# Redesigning a minibinder for DivK

The starting design is a 78-residue minibinder that lays its first two helices against the polar-differentiation response regulator DivK from Planctomycetia. Every structure and binding outcome described here comes from computation, and none from measurement.

Target sequence: MSHTVCCIEDCDLDFELAAEAVRQVAPRAEVLRAISCQEATPLIAEHPPALVLLDLRLPRCNGTDWLHQFSTSGKPLLPDWVVVVVFTTSTSPGDRRDALAAGAKDFVSKPMDPRLYLAAVREVVQTWLN

Starting binder: SNLSPEEQKNLIKFLRKIIKKLAAAIEKQEKGEKPISAKSRSAYHYFPTFYINEEKDSEAFKDVVKELIDVRAKLAAV

Predicted starting complex, target first:
């Protein structure tokens, strides 16, 4: 089992905040980044992370559809032990419902305040990367 | 507010990374290579303003805060 966190995030500021939060609470963890669904799929397949932080708002990619393909039965793309947490600006109850139904372990709306953003990512990492 | 010396050191490192990445993104937009997305602009818009205490804050912190102000102003201009 790797101590790897994969952030699927196209915004540099949001990624750097997430990476800093990981460093603060899991300094030995490796942080990987994908900026698109196309990049994320092969990266995660070759290097299955313990935790995926998924932003639903990615260019040219429906994050919920990507998550559905990842979590749907048949030939599972990733081991069952890979945890996906949605970390996104959406506050939609529909998006939350769809993400959880697709297999995400949690749905967290990104705080605007960077200090709260850091705290939210730290909490996710402490909960799921153990 | 008052940051501990360790908190200030960590913030300086973080801000330098952000300033460098934002400056590079602005340059790419100015050259017509890649526009800065509305998502990224919003993230930078809500990023806080930092106060400088001329007596307490290190020169490195004062410099990085001034650089952040400058690069955010440049972002607003493009």

From the binder's first helix, Phe14 and Ile18 rest on the target helix carrying Leu13 and Glu16, while Lys17 and Lys21 form salt bridges with Glu16. From the second, Lys39 reaches the target's acidic Glu9, Asp10 and Asp55. Farther along, the binder's Tyr44 meets target Leu13, Tyr46 meets Met112, Phe47 spans Leu13 and Pro114, and Pro48 touches Pro114.

Each mutant is made from, and compared with, the current lead, meaning the best design so far. Replacements always name binder residues.

## Phe14Trp

What does a larger aromatic ring do in the first helix?

Prediction: The replacement is strongly deleterious. Phe14 lies against the target's Leu13, Glu16 and Leu17, whereas the tryptophan mutant has no reliable binding pose. The bulkier indole may not fit this surface.

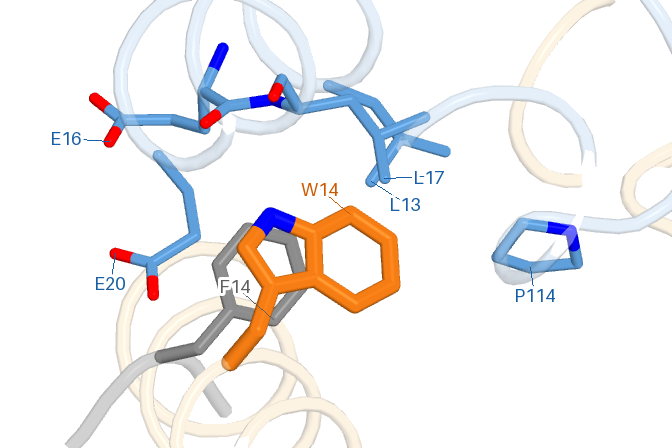
Phe14Trp near target Leu13, Glu16 and Leu17, with the old side chain gray, the new one orange and target residues blue. The close-ups each come from a single predicted structure, whose polar contacts are dashed; the text counts only contacts that most of the models share.

## Tyr46Ser

How does a small polar residue compare with this second-helix tyrosine?

Prediction: The modelled interaction gets much weaker. Tyr46 covers the target's Met112, and with serine the binder cannot be placed confidently. Serine is probably too short to provide that cover.

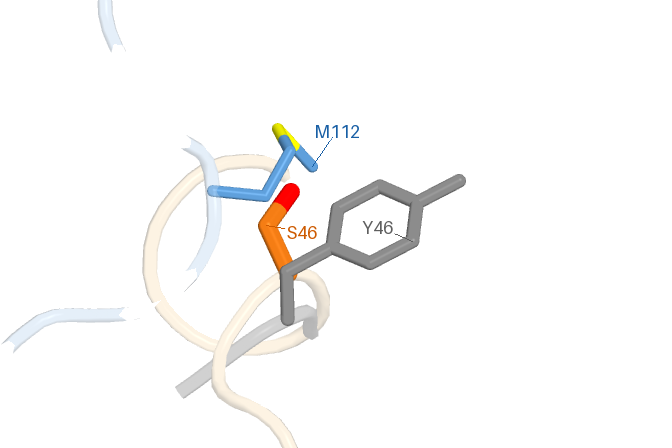
Tyr46Ser beside target Met112.

## Lys21Asn

What follows when this first-helix lysine becomes a neutral amide?

Prediction: Binding is expected to weaken. Lys21 touches the target's Asp12 and pairs with Glu16, though it also sits near positively charged Arg33. The mutant's pose is uncertain, suggesting that losing the salt bridge outweighs any relief from repulsion.

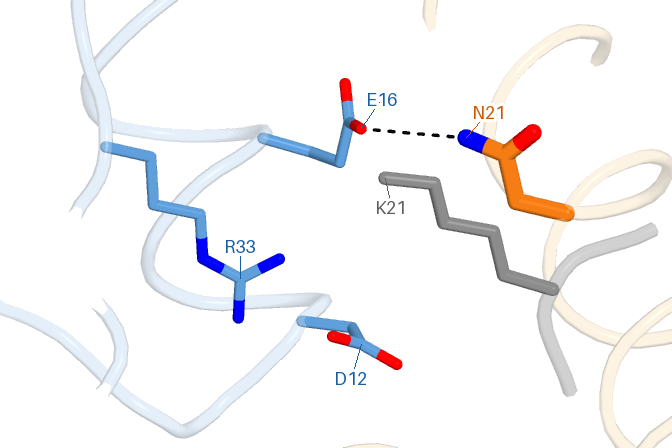
Lys21Asn with target Asp12, Glu16 and Arg33.

## Tyr44Phe

Does removing one hydroxyl from the second helix matter?

Prediction: The change is highly deleterious, and no dependable pose emerges. Tyr44 leans on the target's Leu13, which phenylalanine should also manage, so the contacts leave this result unexplained.

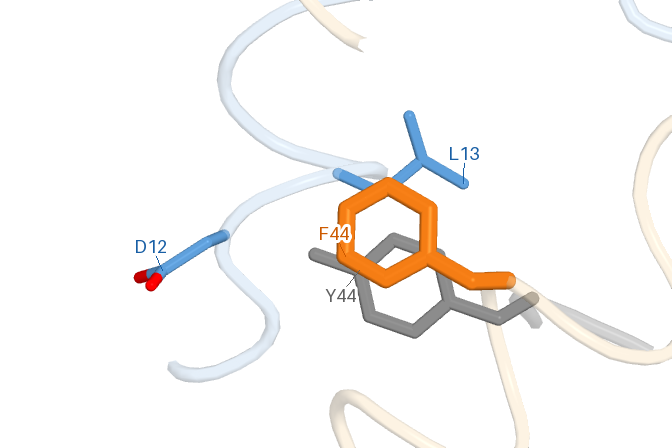
Tyr44Phe near target Asp12 and Leu13.

## Phe47Met

How does a flexible hydrophobic chain fare in place of this second-helix ring?

Prediction: Methionine is predicted to weaken binding sharply. Phe47 spans the target's Leu13 and Pro114, while the mutant finds no convincing arrangement. A broad, rigid ring may fill this space better.

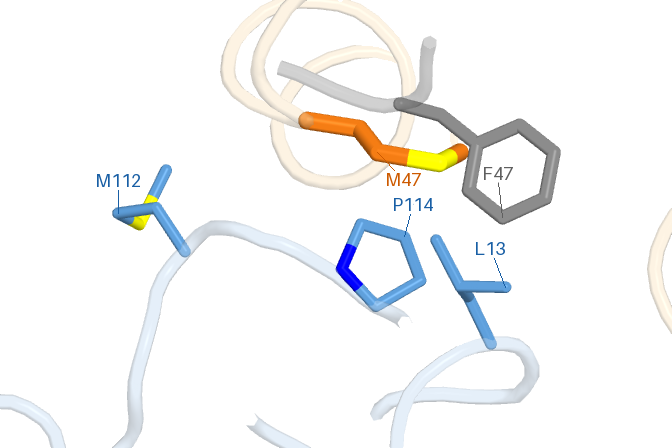
Phe47Met among target Leu13, Met112 and Pro114.

## Ser40Tyr

What happens when a small second-helix residue grows into an aromatic one?

Prediction: The effect is severely deleterious. Ser40 only grazes the target's Cys11, and tyrosine leaves the complex unresolved. There is probably too little room beside this target loop.

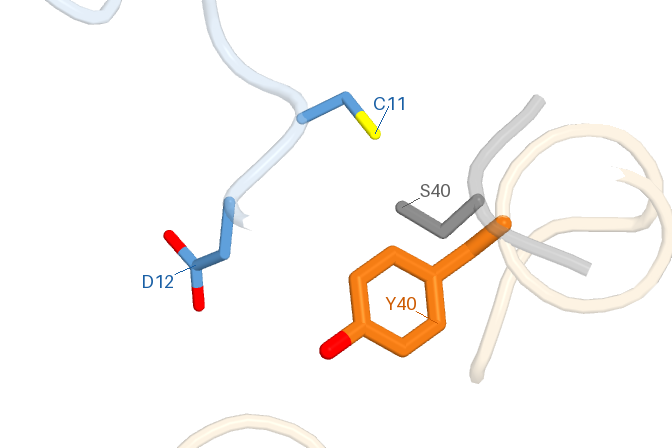
Ser40Tyr overlaid on the earlier design's pose, near target Cys11 and Asp12.

## Glu54Arg/Ser58Lys/Ala76Leu

What comes of changing the second helix, the following loop and the third helix together?

Prediction: The combination is beneficial, and this mutant becomes the current lead. None of the old residues holds a lasting contact with the target. Arg54 now forms a salt bridge with target Asp113, despite nearby Arg115, while Lys58 and Leu76 remain unengaged.

The binder also shifts. Phe14 gains contact with target Glu20, and Lys39 settles against Asp10 and Cys11. Lys21 moves away from Asp12 and Arg33, and Tyr46 leaves Met112. No single replacement can be credited.

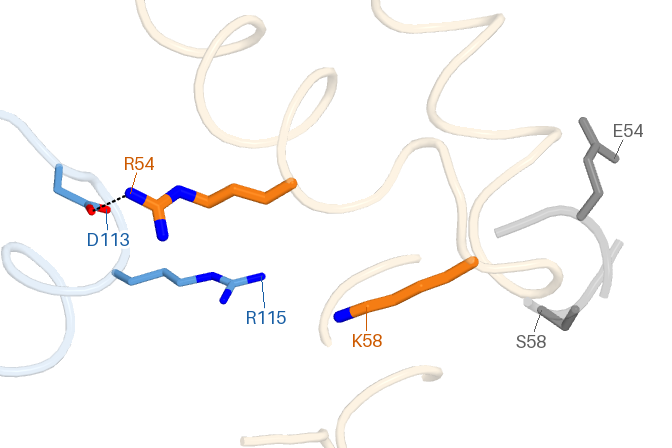
Glu54Arg and Ser58Lys, with the old binder overlaid on the new pose and target Asp113 and Arg115 shown.

## Lys21Ala

How does helix-friendly alanine do at position 21?

Prediction: The modelled interaction becomes far weaker. Lys21 still pairs with the target's Glu16 in the current lead, and the alanine mutant has no trustworthy pose. As with asparagine, the missing reach and positive charge are the likely cause.

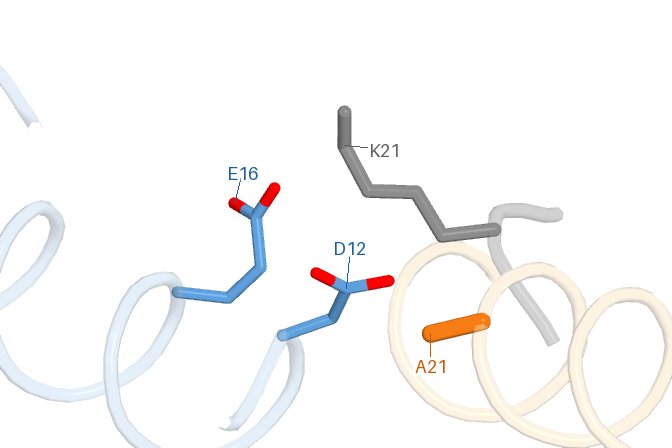
Lys21Ala near target Asp12 and Glu16.

## Arg54Lys

Does the kind of positive side chain matter at this second-helix position?

Prediction: The swap is neutral, so the current lead keeps arginine. Lysine loses the salt bridge to target Asp113 and stays close to Arg115. That bridge therefore seems to contribute little.

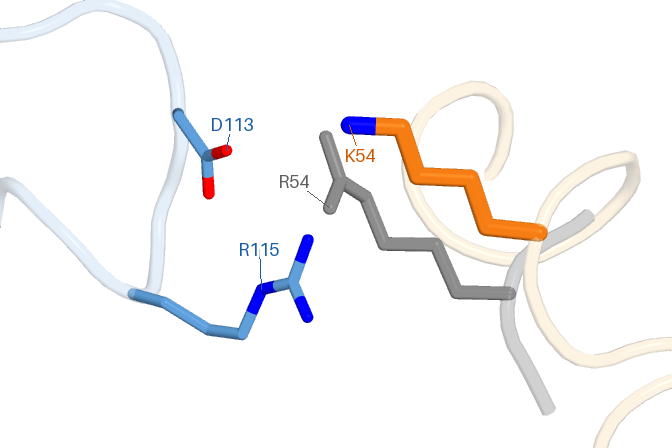
Arg54Lys with target Asp113 and Arg115.

## Ala43Val/Phe47Arg/Glu55Asp

What do added branching, a new charge and a shorter acid do to the second helix?

Prediction: Together they greatly weaken binding, and the pose becomes uncertain. Beforehand, Ala43 and Phe47 touch the target's Leu13, Phe47 also meets Pro114, and Glu55 just brushes Arg115. Arginine on a hydrophobic patch is a plausible culprit, although valine could also crowd Leu13.

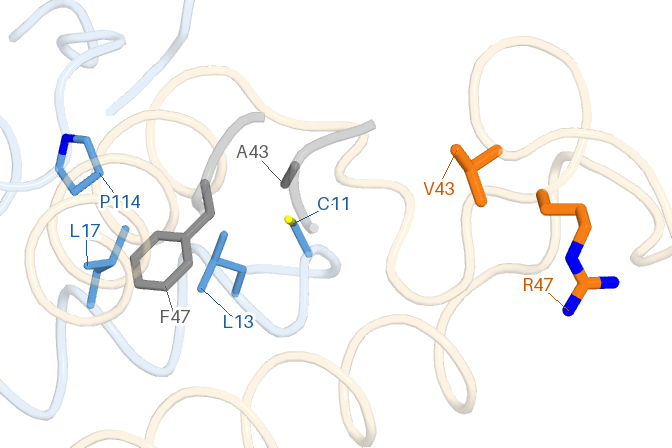
Phe47Arg and Ala43Val overlaid on the earlier design's pose, near target Leu13, Leu17 and Pro114.

## Ala38Glu

What does an acidic residue do at this point in the second helix?

Prediction: Glutamate is predicted to strengthen binding and joins the current lead. Neither residue consistently touches the target, and elsewhere Phe14 loses contact with target Glu16. The contacts do not account for the gain.

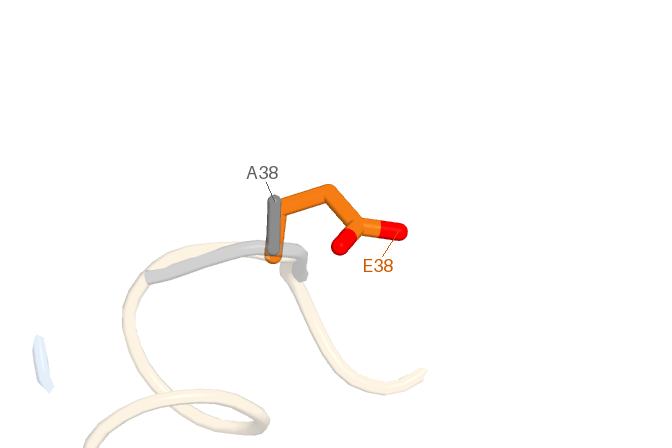
Ala38Glu, with no target residue close enough to be drawn.

## Pro48Leu

What happens when leucine replaces the proline within the second helix?

Prediction: The modelled interaction gets much stronger, and Leu48 is carried forward. By now Pro48 has no persistent target contact, and leucine makes none either. Elsewhere, Tyr46 returns to target Met112 and Phe50 gains Arg115, while Lys39 gives up its salt bridge to Glu9. Proline disrupts helical hydrogen bonding, so removing it may let the helix present its aromatic residues better.

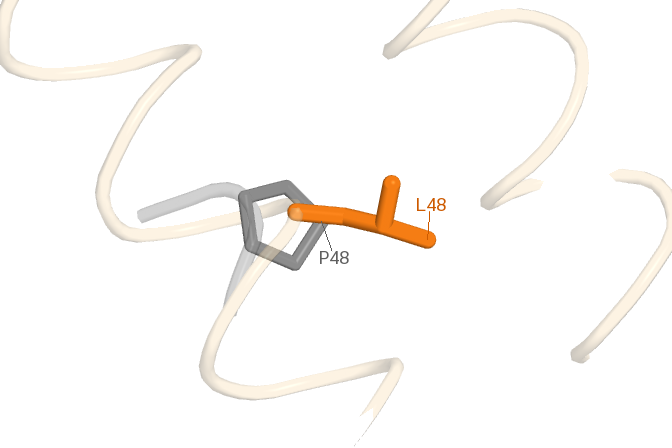
Pro48Leu, with no target residue near enough to appear.

## Lys39Leu/Phe47Tyr/Phe50Met

How does the second helix respond to losing a charge and altering two rings?

Prediction: This mutant is strongly deleterious and cannot be positioned reliably. In the current lead, Lys39 forms salt bridges with target Asp10 and Asp55 and hydrogen-bonds to the Arg57 backbone, none of which a leucine side chain can do. Phe47 touches Leu13, Leu17 and Pro114, and Phe50 lies along Asp113, Pro114 and Arg115. Any of the replacements could contribute.

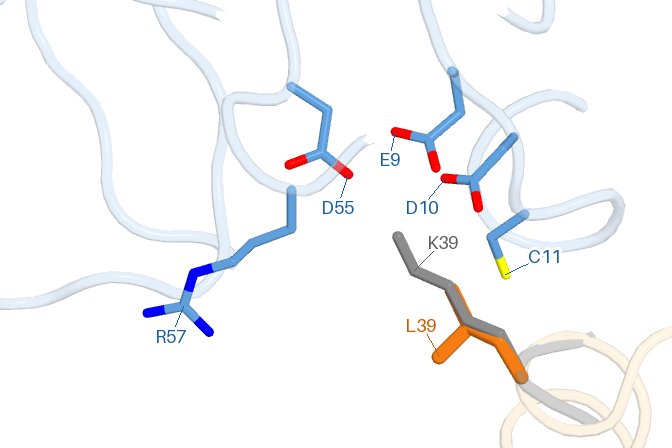
Lys39Leu overlaid on the earlier design's pose, near target Asp10, Asp55 and Arg57.

## Tyr46His

How does a smaller, more polar ring compare at position 46?

Prediction: Binding is expected to stay about the same, and tyrosine is retained. Histidine trades packing against target Met112 for a hydrogen bond to its backbone. Given the serine result, the position seems to need enough length to engage Met112 in either way.

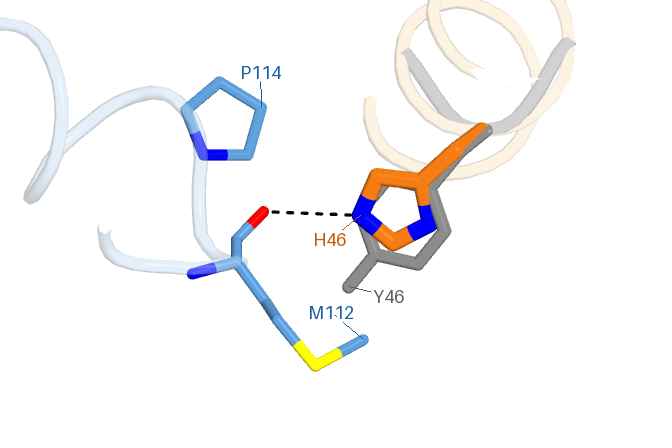
Tyr46His beside target Met112 and Pro114.

## Ile18Trp/Lys39Met/Phe50Trp

What results from a tryptophan in each of the first two helices, plus a methionine?

Prediction: Binding weakens drastically in the model, with no credible pose. Ile18 normally fits against target Leu13 and Glu16, and Phe50 against the stretch around Pro114. The larger rings may crowd those sites, while methionine cannot keep Lys39's salt bridges. These effects cannot be separated.

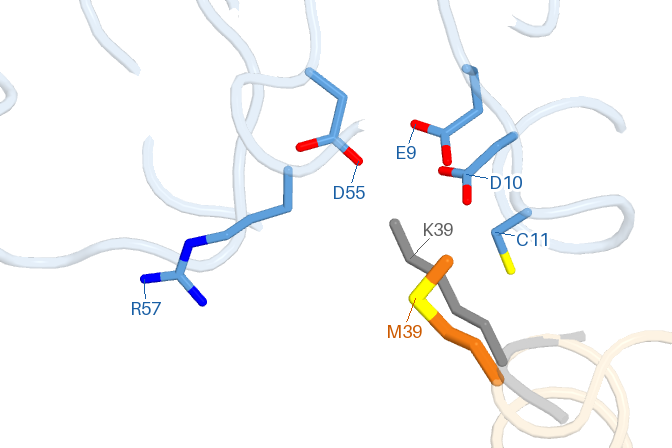
Lys39Met overlaid on the earlier design's pose, near target Asp10, Asp55 and Arg57.

## Phe50Glu

What does a negative charge do in place of this second-helix ring?

Prediction: It is highly deleterious. Glu50 still touches target Pro114, but loses the ring's packing against Asp113 and Arg115 and brings its charge near Asp113. Binder Ser40 also loses contact with target Asp12, although Lys17 gains a salt bridge to Glu16. Reduced packing and repulsion probably combine.

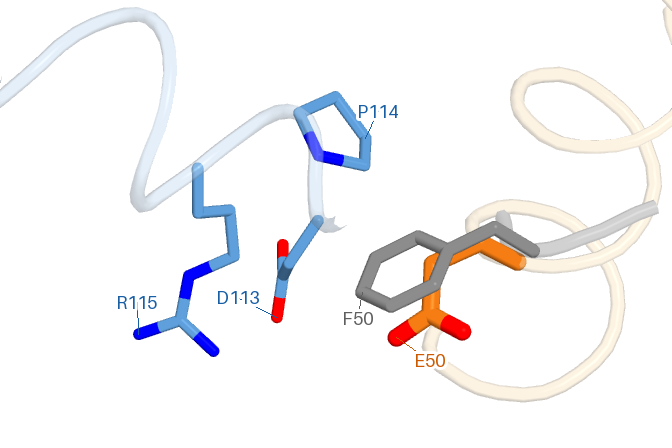
Phe50Glu with target Asp113, Pro114 and Arg115.

## Lys21Leu/Lys39Trp/Phe47Tyr

How do hydrophobic substitutes for two lysines fare alongside a hydroxyl on ring 47?

Prediction: The modelled interaction gets far weaker, and the binder's placement is unclear. Leucine and tryptophan cannot reproduce the salt bridges to target Glu16, Asp10 and Asp55, and tyrosine brings a polar group toward Leu13, Leu17 and Pro114. Lost charge pairing is a likely factor, but no replacement is isolated.

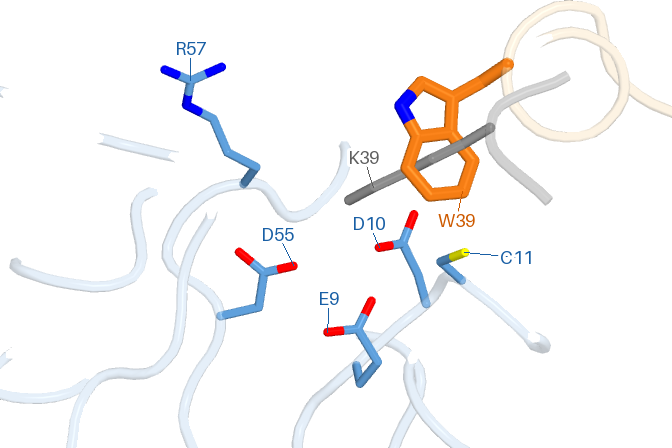
Lys39Trp near target Asp10, Asp55 and Arg57.

## The resulting design

The best design carries Ala38Glu/Pro48Leu/Glu54Arg/Ser58Lys/Ala76Leu. It has a confidently modelled interface and is predicted to bind much more strongly than the starting design.

Final binder: SNLSPEEQKNLIKFLRKIIKKLAAAIEKQEKGEKPISEKSRSAYHYFLTFYINREKDKEAFKDVVKELIDVRAKLLAV

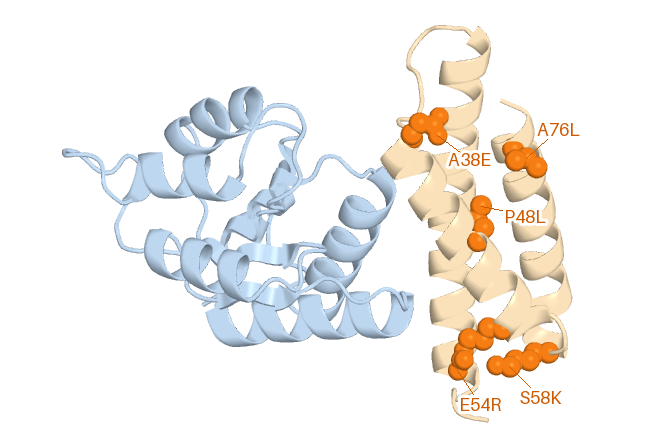
The whole final complex, with the target pale blue, the binder pale orange and side chains that differ from the start as orange spheres.

## What DivK wants from a binder

The predictions favor aromatic cover for the target's Leu13, Leu17, Met112 and Pro114. On the binder, that means phenylalanine at 14, 47 and 50, tyrosine at 44, and tyrosine or histidine at 46, with Ile18 and Ala43 also meeting Leu13. Shape appears to matter, since even Phe14Trp, Tyr44Phe and Phe47Met are predicted to be very costly.

They also favor positive charge facing the target's acids, with binder Lys21 at Glu16 and Lys39 at Asp10 and Asp55. The case for Lys39 is less direct, because it is only replaced alongside other residues. Arginine and lysine serve about equally at 54.

Binder position 40 is best kept small, as serine ends up hydrogen-bonding to the target's Asp12 backbone. Short side chains at 21 and 46 and an acid at 50 are disfavored. Finally, the predictions favor glutamate at 38 and especially leucine over proline at 48, although neither holds a direct contact with the target.